Editing an antibody Fv against a bacterial YgiT-type zinc finger protein

Target, a bacterial YgiT-type zinc finger protein: MTKPCSKCKGEMSMQILDPFHGEEGDLKLSVQQMPSLICSQGHKRFIHIEFAAQLMDLMASPETFSSIPGAAKKGLFRKHYHCPGCDVELPASPTGRETLEVVADLSNAEPFKVVIEVPVFQCSGCGKVSIHSAEESGRLAFKATEHAYRSIDIHPT

Starting Fv, with the heavy (HC) and light (LC) chains each numbered sequentially: VH: QVQLKQSGAELMKPGASVKISCKATGYISRNDASEWVKQRPGHGLEWIGEILPRNGDTNYNEKFKGKATLTADTSSNTAYMQLSSLTSEDSAVYYCARSVLVWGWYSWKYVILFWGQGTSVTVSS VL: DIQLTQSPASLSASVGETVTITCRASGNEDIFIAWYQQKQGKSPQLLVYNNDILADGVPSRFSGSGSGTQYSLKINSLQPEDFGNYYCQHITISPSTFGGGTKLELK

This is the structural model for those sequences.
């Protein structure tokens, strides 16, 4: 027996969601095949109390972005980002996006995927791509995930 | 499942200090908070304060400012509470607990989900 | 600071009865609360959070409700294992104040 829906009190069943999306700044993400509890009126609930926060831990984790090198930060009062390899100042705006596929293997849940389009900066000197930092990308992904939760109106179990 | 193991009972003299440890095992979220709660016989539960182990930020119940000091060691997943200048009023069971972030109604809230077994502190007169 | 006043302070009831425990908040705004059960000699356990959401593994005979300044925990068809102490707690982005507690005793 599943818990009753906290809004309408109807029975809920576990279902796999259609892809849903979030954005923050130039970072975009798509949550694919996430399990959810859904009642007959379409109210969506996380499948357990820790679920939302576990996904946010993954999205904000520095390890999530570790495959893309971070820039060198310079400047006393304003941040200036330089290529970590050749020290040329990076473009002010992202030059593209790099796609990261993240497997979300959360406790007591079937694994699902988050596809993240991470804004990157290509060095004009050597052509390598970097992010500003894993911390900044994590902050963007955290906020983008919040927006994704809002876009489907999902709430606590 | 997170499990919280607290250090053992303490028998203390007035004016001393005591440090209680709380080791977490299981899934350890970067955004969990470590909570501390006092319970004297007949007085219910009193929230002492919290510490976010990731960055060391603390928030204290005003009643316990100056009495309790919260610290954490993320490398060992252990939180600590030190009680200073002990008096008989400090004799109690002290719980550590772990609060988790819950996304609900478009905002984050911390909810205490996991509790330690309690540490009895007795201050002799 | 938000103060929480629980009532009654103690309550005697029989197995099979339905009881309601209340938690009144100072202030005028809607708040979020959690409810905890503590059996004698044990640590507290979460029952309800965000006013009306049952924690995992909590029987459906428990329910939470409320808005504004008054919040309630209802226990339908009391079971022997339901006797003990119950506490409400104000929850925000940071847990804080507990209510004074309600002792539920077997009549």
């Amino acid at each position: 027996m599943t818990k009753p829906c906290s809004k309408c009190k109807g029975e809920m069943s576990m279902q796999i969601l259609d892809p849903f999306h979030g954005e923050e700044g130039d970072l975009k993400l798509s949550v694919q095949q996430m399990p959810s509890l859904i009642c007959s009126q379409g109210h969506k609930r996380f499948i357990h109390i820790e679920f939302a926060a576990q996904l946010m831990d993954l999205m904000a984790s520095p390890e999530t972005f570790s495959s893309i090198p971070g820039a060198a930060k310079k400047g006393l009062f304003r941040k200036h980002y330089h290529c970590p390899g050749c020290d040329v100042e990076l473009p002010a705006s992202p030059t593209g996006r790099e796609t990261l596929e993240v497997v979300a293997d959360l406790s007591n849940a079937e694994p699902f995927k988050v596809v993240i389009e991470v804004p990157v900066f290509q060095c004009s000197g050597c052509g390598k791509v970097s992010i500003h930092s894993a911390e900044e990308s994590g902050r963007l992904a955290f906020k983008a995930t919040e927006h994704a939760y809002r876009s489907i109106d999902i709430h606590p179990t | 499942q997170v499990q919280l193991k607290q250090s053992g009972a303490e028998l203390m003299k007035p004016g001393a200090s005591v440090k209680i440890s709380c080791k977490a095992t299981g899934y350890i979220s970067r955004n969990d908070a470590s909570e501390w709660v006092k319970q004297r016989p007949g007085h219910g539960l009193e929230w002492i304060g919290e510490i976010l182990p990731r960055n060391g930020d603390t928030n204290y119940n005003e009643k316990f400012k100056g009495k309790a000091t919260l610290t954490a060691d993320t490398s060992s997943n252990t939180a600590y509470m030190q009680l200073s200048s002990l008096t008989s009023e400090d004799s109690a069971v002290y719980y550590c607990a772990r609060s988790v972030l819950v996304w609900g109604w478009y905002s984050w809230k911390y909810v205490i989900l996991f509790w330690g077994q309690g540490t009895s502190v007795t201050v002799s007169s | 600071d938000i103060q929480l006043t629980q009532s009654p302070a103690s309550l005697s009831a029989s197995v099979g009865e339905t009881v309601t425990i209340t938690c009144r908040a100072s202030g005028n705004e809607d708040i979020f609360i959690a409810w905890y059960q503590q059996k004698q000699g044990k640590s507290p356990q979460l029952l309800v959070y965000n006013n009306d959401i049952l924690a995992d593994g909590v029987p459906s005979r428990f329910s939470g409700s409320g808005s504004g300044t008054q919040y309630s925990l209802k226990i339908n068809s009391l079971q022997p294992e339901d006797f003990g102490n119950y506490y409400c707690q104000h929850i925000t982005i940071s847990p804080s104040t507990f209510g004074g507690g309600t002792k539920l005793e077997l009549k």

All structures and binding outcomes here are computed predictions, with no experiment behind them.

1. LC Asp56→Pro leaves predicted binding about the same. The CDR-L2 aspartate forms a salt bridge with target Lys3, whereas proline rests against target Ile49. HC Trp108 also loses its hydrogen bond and packing with target Glu146. The new nonpolar contact may offset these losses, and the starting design remains the parent sequence.

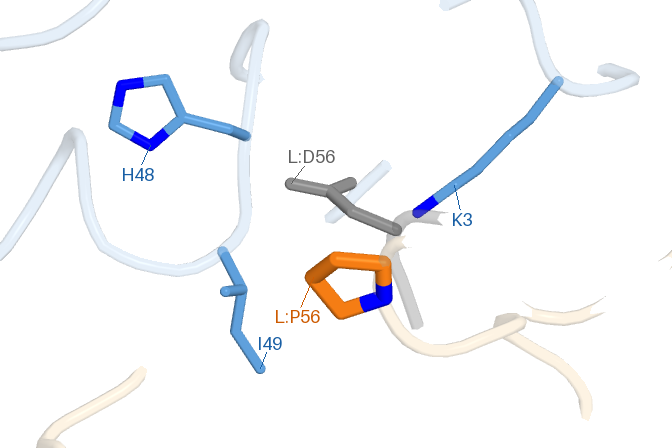
LC Asp56→Pro near target Lys3 and Ile49, with the old side chain gray, the new one orange and target residues blue. Each close-up shows one of several predicted models, with close polar atoms joined by dashes; the text goes by what most predictions agree on, which may be fewer bonds.

2. HC Leu101→Phe/LC Ile53→Gln is predicted to bind worse and is dropped. In the parent sequence, HC Leu101 in CDR-H3 only grazes target Ile49 and Ala53, while LC Ile53 in CDR-L2 lies against the target's last two residues, Pro156 and Thr157. The variant cannot be placed reliably on the target. Glutamine may be too polar for the proline ring, or phenylalanine may fit poorly, but the two effects cannot be separated.

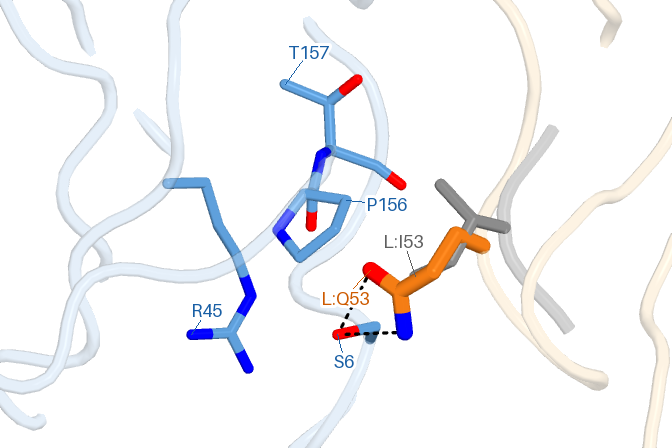
LC Ile53→Gln with target Ser6, Arg45, Pro156 and Thr157.

3. With LC Asp56→Tyr, predicted affinity decreases, so aspartate stays. The edit removes the charge that pairs with target Lys3, and there is no trustworthy model of where the tyrosine goes. Since proline gives up the same salt bridge at no net cost, the trouble may lie in accommodating a large ring, or in gaining nothing in exchange.

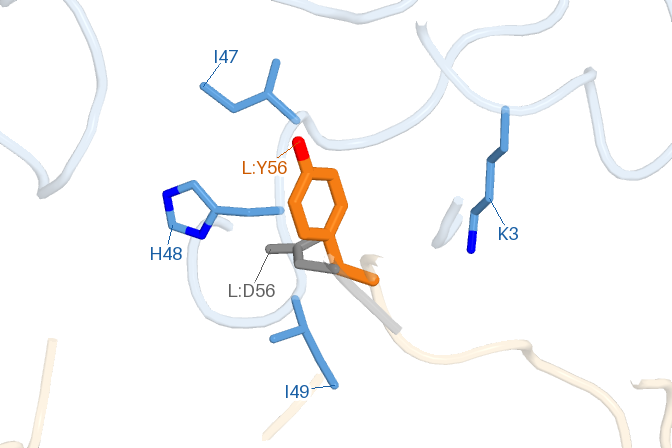
LC Asp56→Tyr beside target Lys3, Ile47, His48 and Ile49.

4. HC Leu101→Arg/LC Ala55→Leu is predicted to bind more tightly and becomes the parent sequence. Both old side chains make only marginal contact. The arginine lies along target Ala53 and forms a salt bridge with target Asp57, suiting a helix that offers a small nonpolar residue one turn from an acid. In CDR-L2, where alanine merely brushes target Lys3, leucine reaches the hydrophobic side chain of target Ile49. HC Val100 also settles against Ile49, while HC Tyr106 and HC Trp108 lose packing with target His155 and Glu146, respectively. Either edit, or both, could account for the gain.

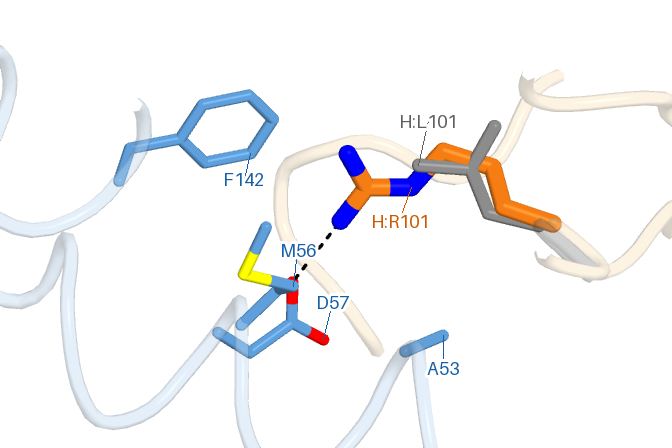
HC Leu101→Arg with target Ala53, Met56, Asp57 and Phe142.

5. Predicted binding is far weaker for HC Leu113→Ala/LC Tyr49→Lys, and neither edit is kept. HC Leu113 in CDR-H3 contacts target Ile49 and Glu50, and the framework residue LC Tyr49 contacts target Ile49 and Pro156. The variant yields no dependable complex. A plausible reading is that shortening one side chain and charging the other strips nonpolar cover from target Ile49.

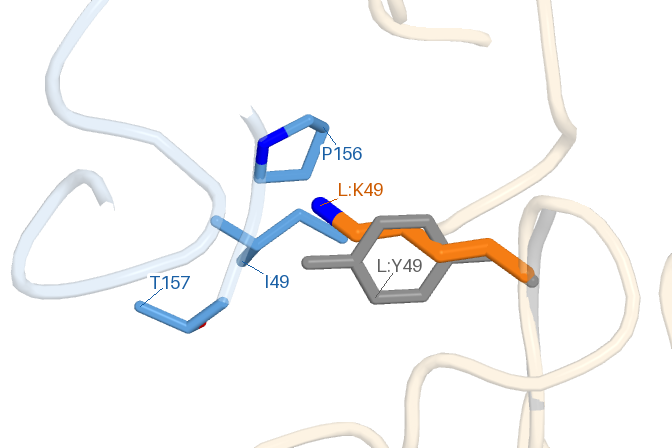
LC Tyr49→Lys, overlaid on the parent sequence's pose, near target Ile49, Pro156 and Thr157.

6. HC Gly104→Arg/LC Tyr49→Glu is strongly disfavored by the calculation and is discarded. The CDR-H3 glycine sits at the edge of contact with target His155 and Pro156, where arginine may lack room. Glutamate, meanwhile, puts a charge where the tyrosine ring meets target Ile49 and Pro156. Both explanations are inferences from the parent sequence, because the variant's binding mode is unresolved.

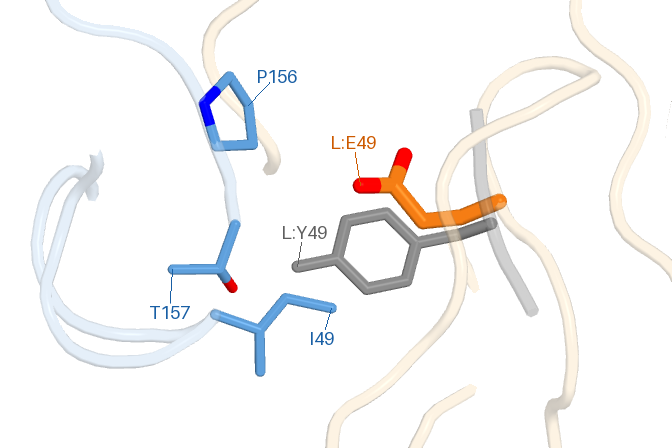
LC Tyr49→Glu with target Ile49, Pro156 and Thr157.

7. HC Asp57→Gly is predicted to bind much more weakly, leaving the parent sequence unchanged. This CDR-H2 aspartate, distinct from the target's Asp57, has no consistent contact with the target, and the variant cannot be positioned with confidence. The contacts do not explain the result, though glycine might loosen the loop.

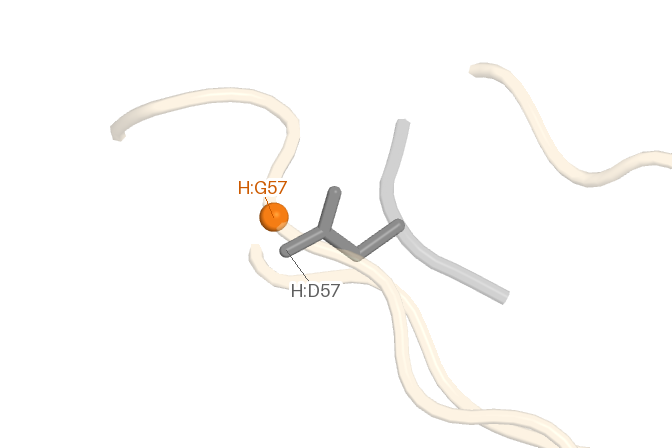
HC Asp57→Gly, with no target residue near enough to show.

8. Predicted affinity decreases sharply with HC Gly104→Thr/HC Leu113→Phe, which is also dropped. Both edits enlarge CDR-H3 residues, the first beside target His155 and Pro156 and the second against target Ile49 and Glu50. No reliable structure emerges. A branched threonine could strain the loop, or a rigid ring could fit less well than leucine, but neither edit is tested alone.

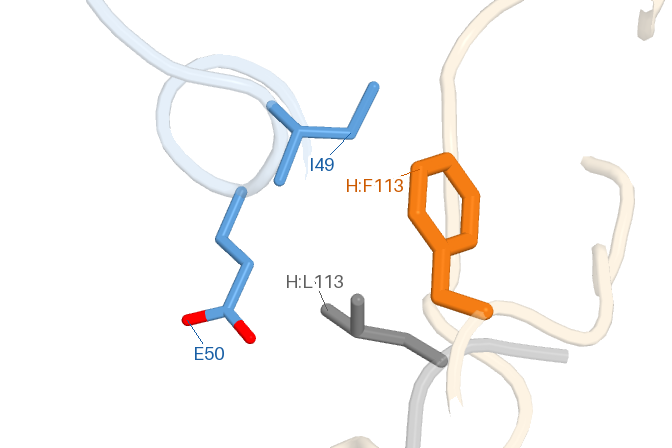
HC Leu113→Phe next to target Ile49 and Glu50.

9. The calculation disfavors HC Tyr106→Lys, so tyrosine is retained. This CDR-H3 tyrosine leans on target Arg150 and hydrogen bonds to target Asp153. Lysine still lies against Arg150 and makes a backbone hydrogen bond with it, but does not engage Asp153. Losing that bond while placing a positive charge beside an arginine probably accounts for the decline.

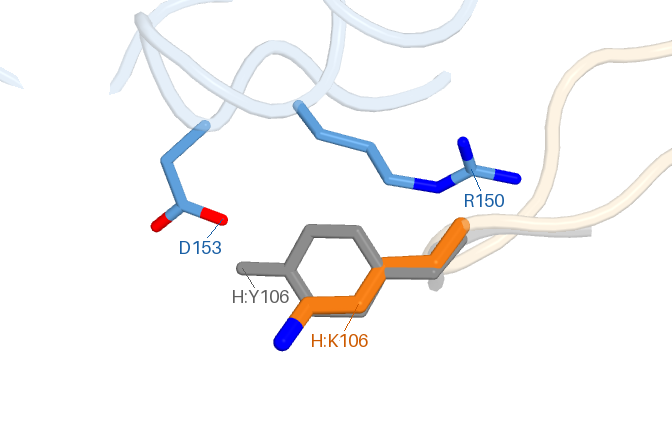
HC Tyr106→Lys with target Arg150 and Asp153.

10. HC Ser29→Phe is predicted to bind better and is carried forward. The CDR-H1 serine hydrogen bonds to target Asp57, yet phenylalanine makes no lasting target contact, so the benefit appears indirect. In CDR-H3, HC Arg98 gains a salt bridge with target Glu50, HC Val100 meets the same glutamate, and HC Trp103 reaches target Pro156. In exchange, HC Val102 loses contact with target Pro156, HC Trp105 its backbone hydrogen bond to target His155, and HC Tyr106 its packing with target Arg150. The edit may shift how the loops sit on the target.

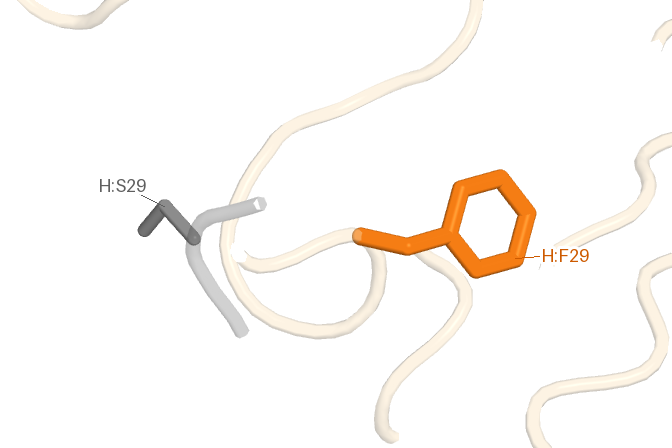
HC Ser29→Phe, with the previous binder overlaid on the new pose and no target residue in range.

11. Predicted binding is stronger with HC Gly104→Ala/HC Trp105→Gly, which becomes the parent sequence. The tryptophan lies against target Arg150, Asp153 and His155 and makes a backbone hydrogen bond to Arg150. Glycine only skims this stretch, and the new alanine lightly touches target His155 and Pro156. HC Tyr106 now supplies a backbone hydrogen bond to Arg150, and HC Val102 regains Pro156 as HC Trp103 releases it. Removing the bulky ring may let the loop settle, although the alanine could contribute too.

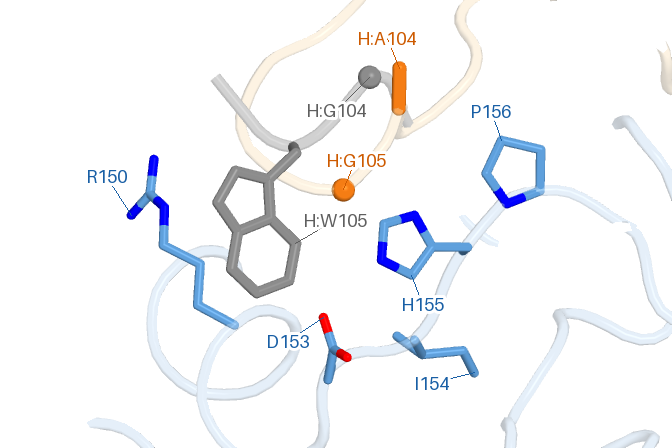
HC Gly104→Ala/HC Trp105→Gly near target Arg150, Asp153, His155 and Pro156.

12. LC Ile53→Phe/LC Leu54→Val makes essentially no difference to predicted affinity and is not adopted. Phenylalanine keeps the contacts with target Pro156 and Thr157 and adds target Ser6. Valine preserves the hydrogen bond to target Lys3, as expected for a bond made through the backbone. LC Tyr49 gains a hydrogen bond to the backbone of target Thr157, while HC Asn31 loses packing with target Asp57. This edge seems to tolerate these hydrophobic swaps without rewarding them.

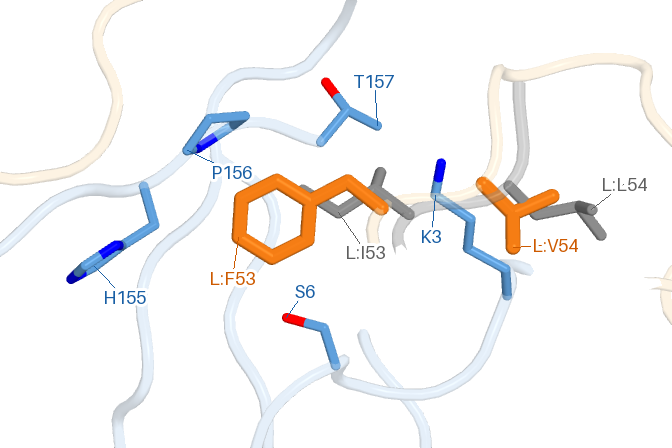
LC Ile53→Phe/LC Leu54→Val with target Lys3, Ser6, Pro156 and Thr157.

13. HC Arg101→Trp is predicted to bind far worse, so arginine stays. Tryptophan keeps the contact with target Ala53 and adds target Phe142, but the salt bridge to target Asp57 disappears, as does the hydrogen bond from HC Asn31 to that acid. This single edit suggests that extra hydrophobic contact here is a poor substitute for polar partners to the aspartate.

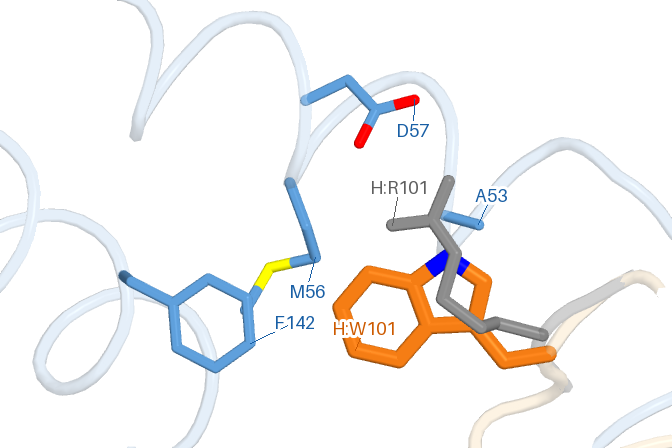
HC Arg101→Trp beside target Ala53, Met56, Asp57 and Phe142.

14. For HC Arg101→Met/LC Leu55→Glu, predicted binding is much weaker, and the parent sequence stands. Methionine, like tryptophan, touches target Ala53 and Phe142 but cannot pair with target Asp57, which now has the negative charge of HC Asp32 nearby. Glutamate only brushes target Lys3 and Ile49, giving up leucine's packing on the latter. HC Val100 also loses target Glu50, and HC Trp108 loses target Ala53. The missing salt bridge fits variant 13, though the LC edit may add to the damage.

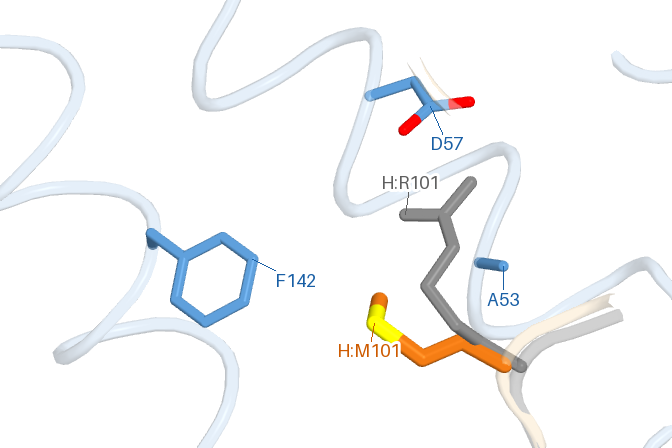
HC Arg101→Met with target Ala53, Asp57 and Phe142.

The best design is variant 11, which carries HC Ser29→Phe/HC Leu101→Arg/HC Gly104→Ala/HC Trp105→Gly/LC Ala55→Leu. It is predicted to bind far better than the starting Fv, and its interface is modelled with confidence.

Final sequence: VH: QVQLKQSGAELMKPGASVKISCKATGYIFRNDASEWVKQRPGHGLEWIGEILPRNGDTNYNEKFKGKATLTADTSSNTAYMQLSSLTSEDSAVYYCARSVRVWAGYSWKYVILFWGQGTSVTVSS VL: DIQLTQSPASLSASVGETVTITCRASGNEDIFIAWYQQKQGKSPQLLVYNNDILLDGVPSRFSGSGSGTQYSLKINSLQPEDFGNYYCQHITISPSTFGGGTKLELK

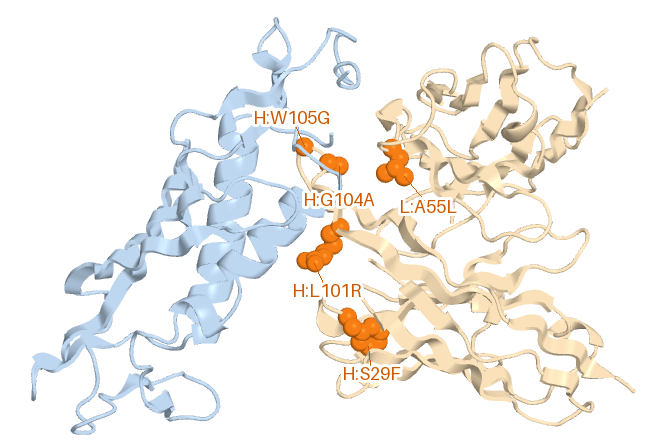
The whole final complex, with the target pale blue, the binder pale orange and side chains that differ from the start as orange spheres.

The predictions favor a binder that lays aromatic CDR-H3 side chains on the target's helices. HC Trp103 contacts target Phe46, Glu146, Tyr149 and Arg150, while HC Trp108 covers target Ala52, Ala53, Met56, Phe142 and Tyr149 and hydrogen bonds to Glu146. Neither is edited, so their importance is inferred from contacts. Target Ile49 appears to want nonpolar surroundings, supplied by HC Val100, Val102 and Leu113 with LC Tyr49 and Leu55, and LC Ile53 extends that surface over target Pro156.

Around this core, the calculation favors complementary charge. The clearest case is HC Arg101 opposite target Asp57, supported by HC Asn31. HC Arg98 pairs with target Glu50, and LC Asp52 and Asp56 pair with target Lys9 and Lys3, although proline does about as well at LC 56. Near the target's C-terminal stretch, the preferred combination is small residues at HC 104 and 105 with tyrosine at HC 106.

The predictions argue against replacing HC Arg101 with a hydrophobic residue, or placing lysine at HC 106 or tyrosine at LC 56. Charges at LC 49 or 55, glutamine at LC 53, arginine or threonine at HC 104, and resizing HC Leu113 also look unfavorable, though that evidence comes only from paired edits. Positions without steady target contact matter as well, since the calculation prefers phenylalanine to serine at HC 29 and aspartate to glycine at HC 57.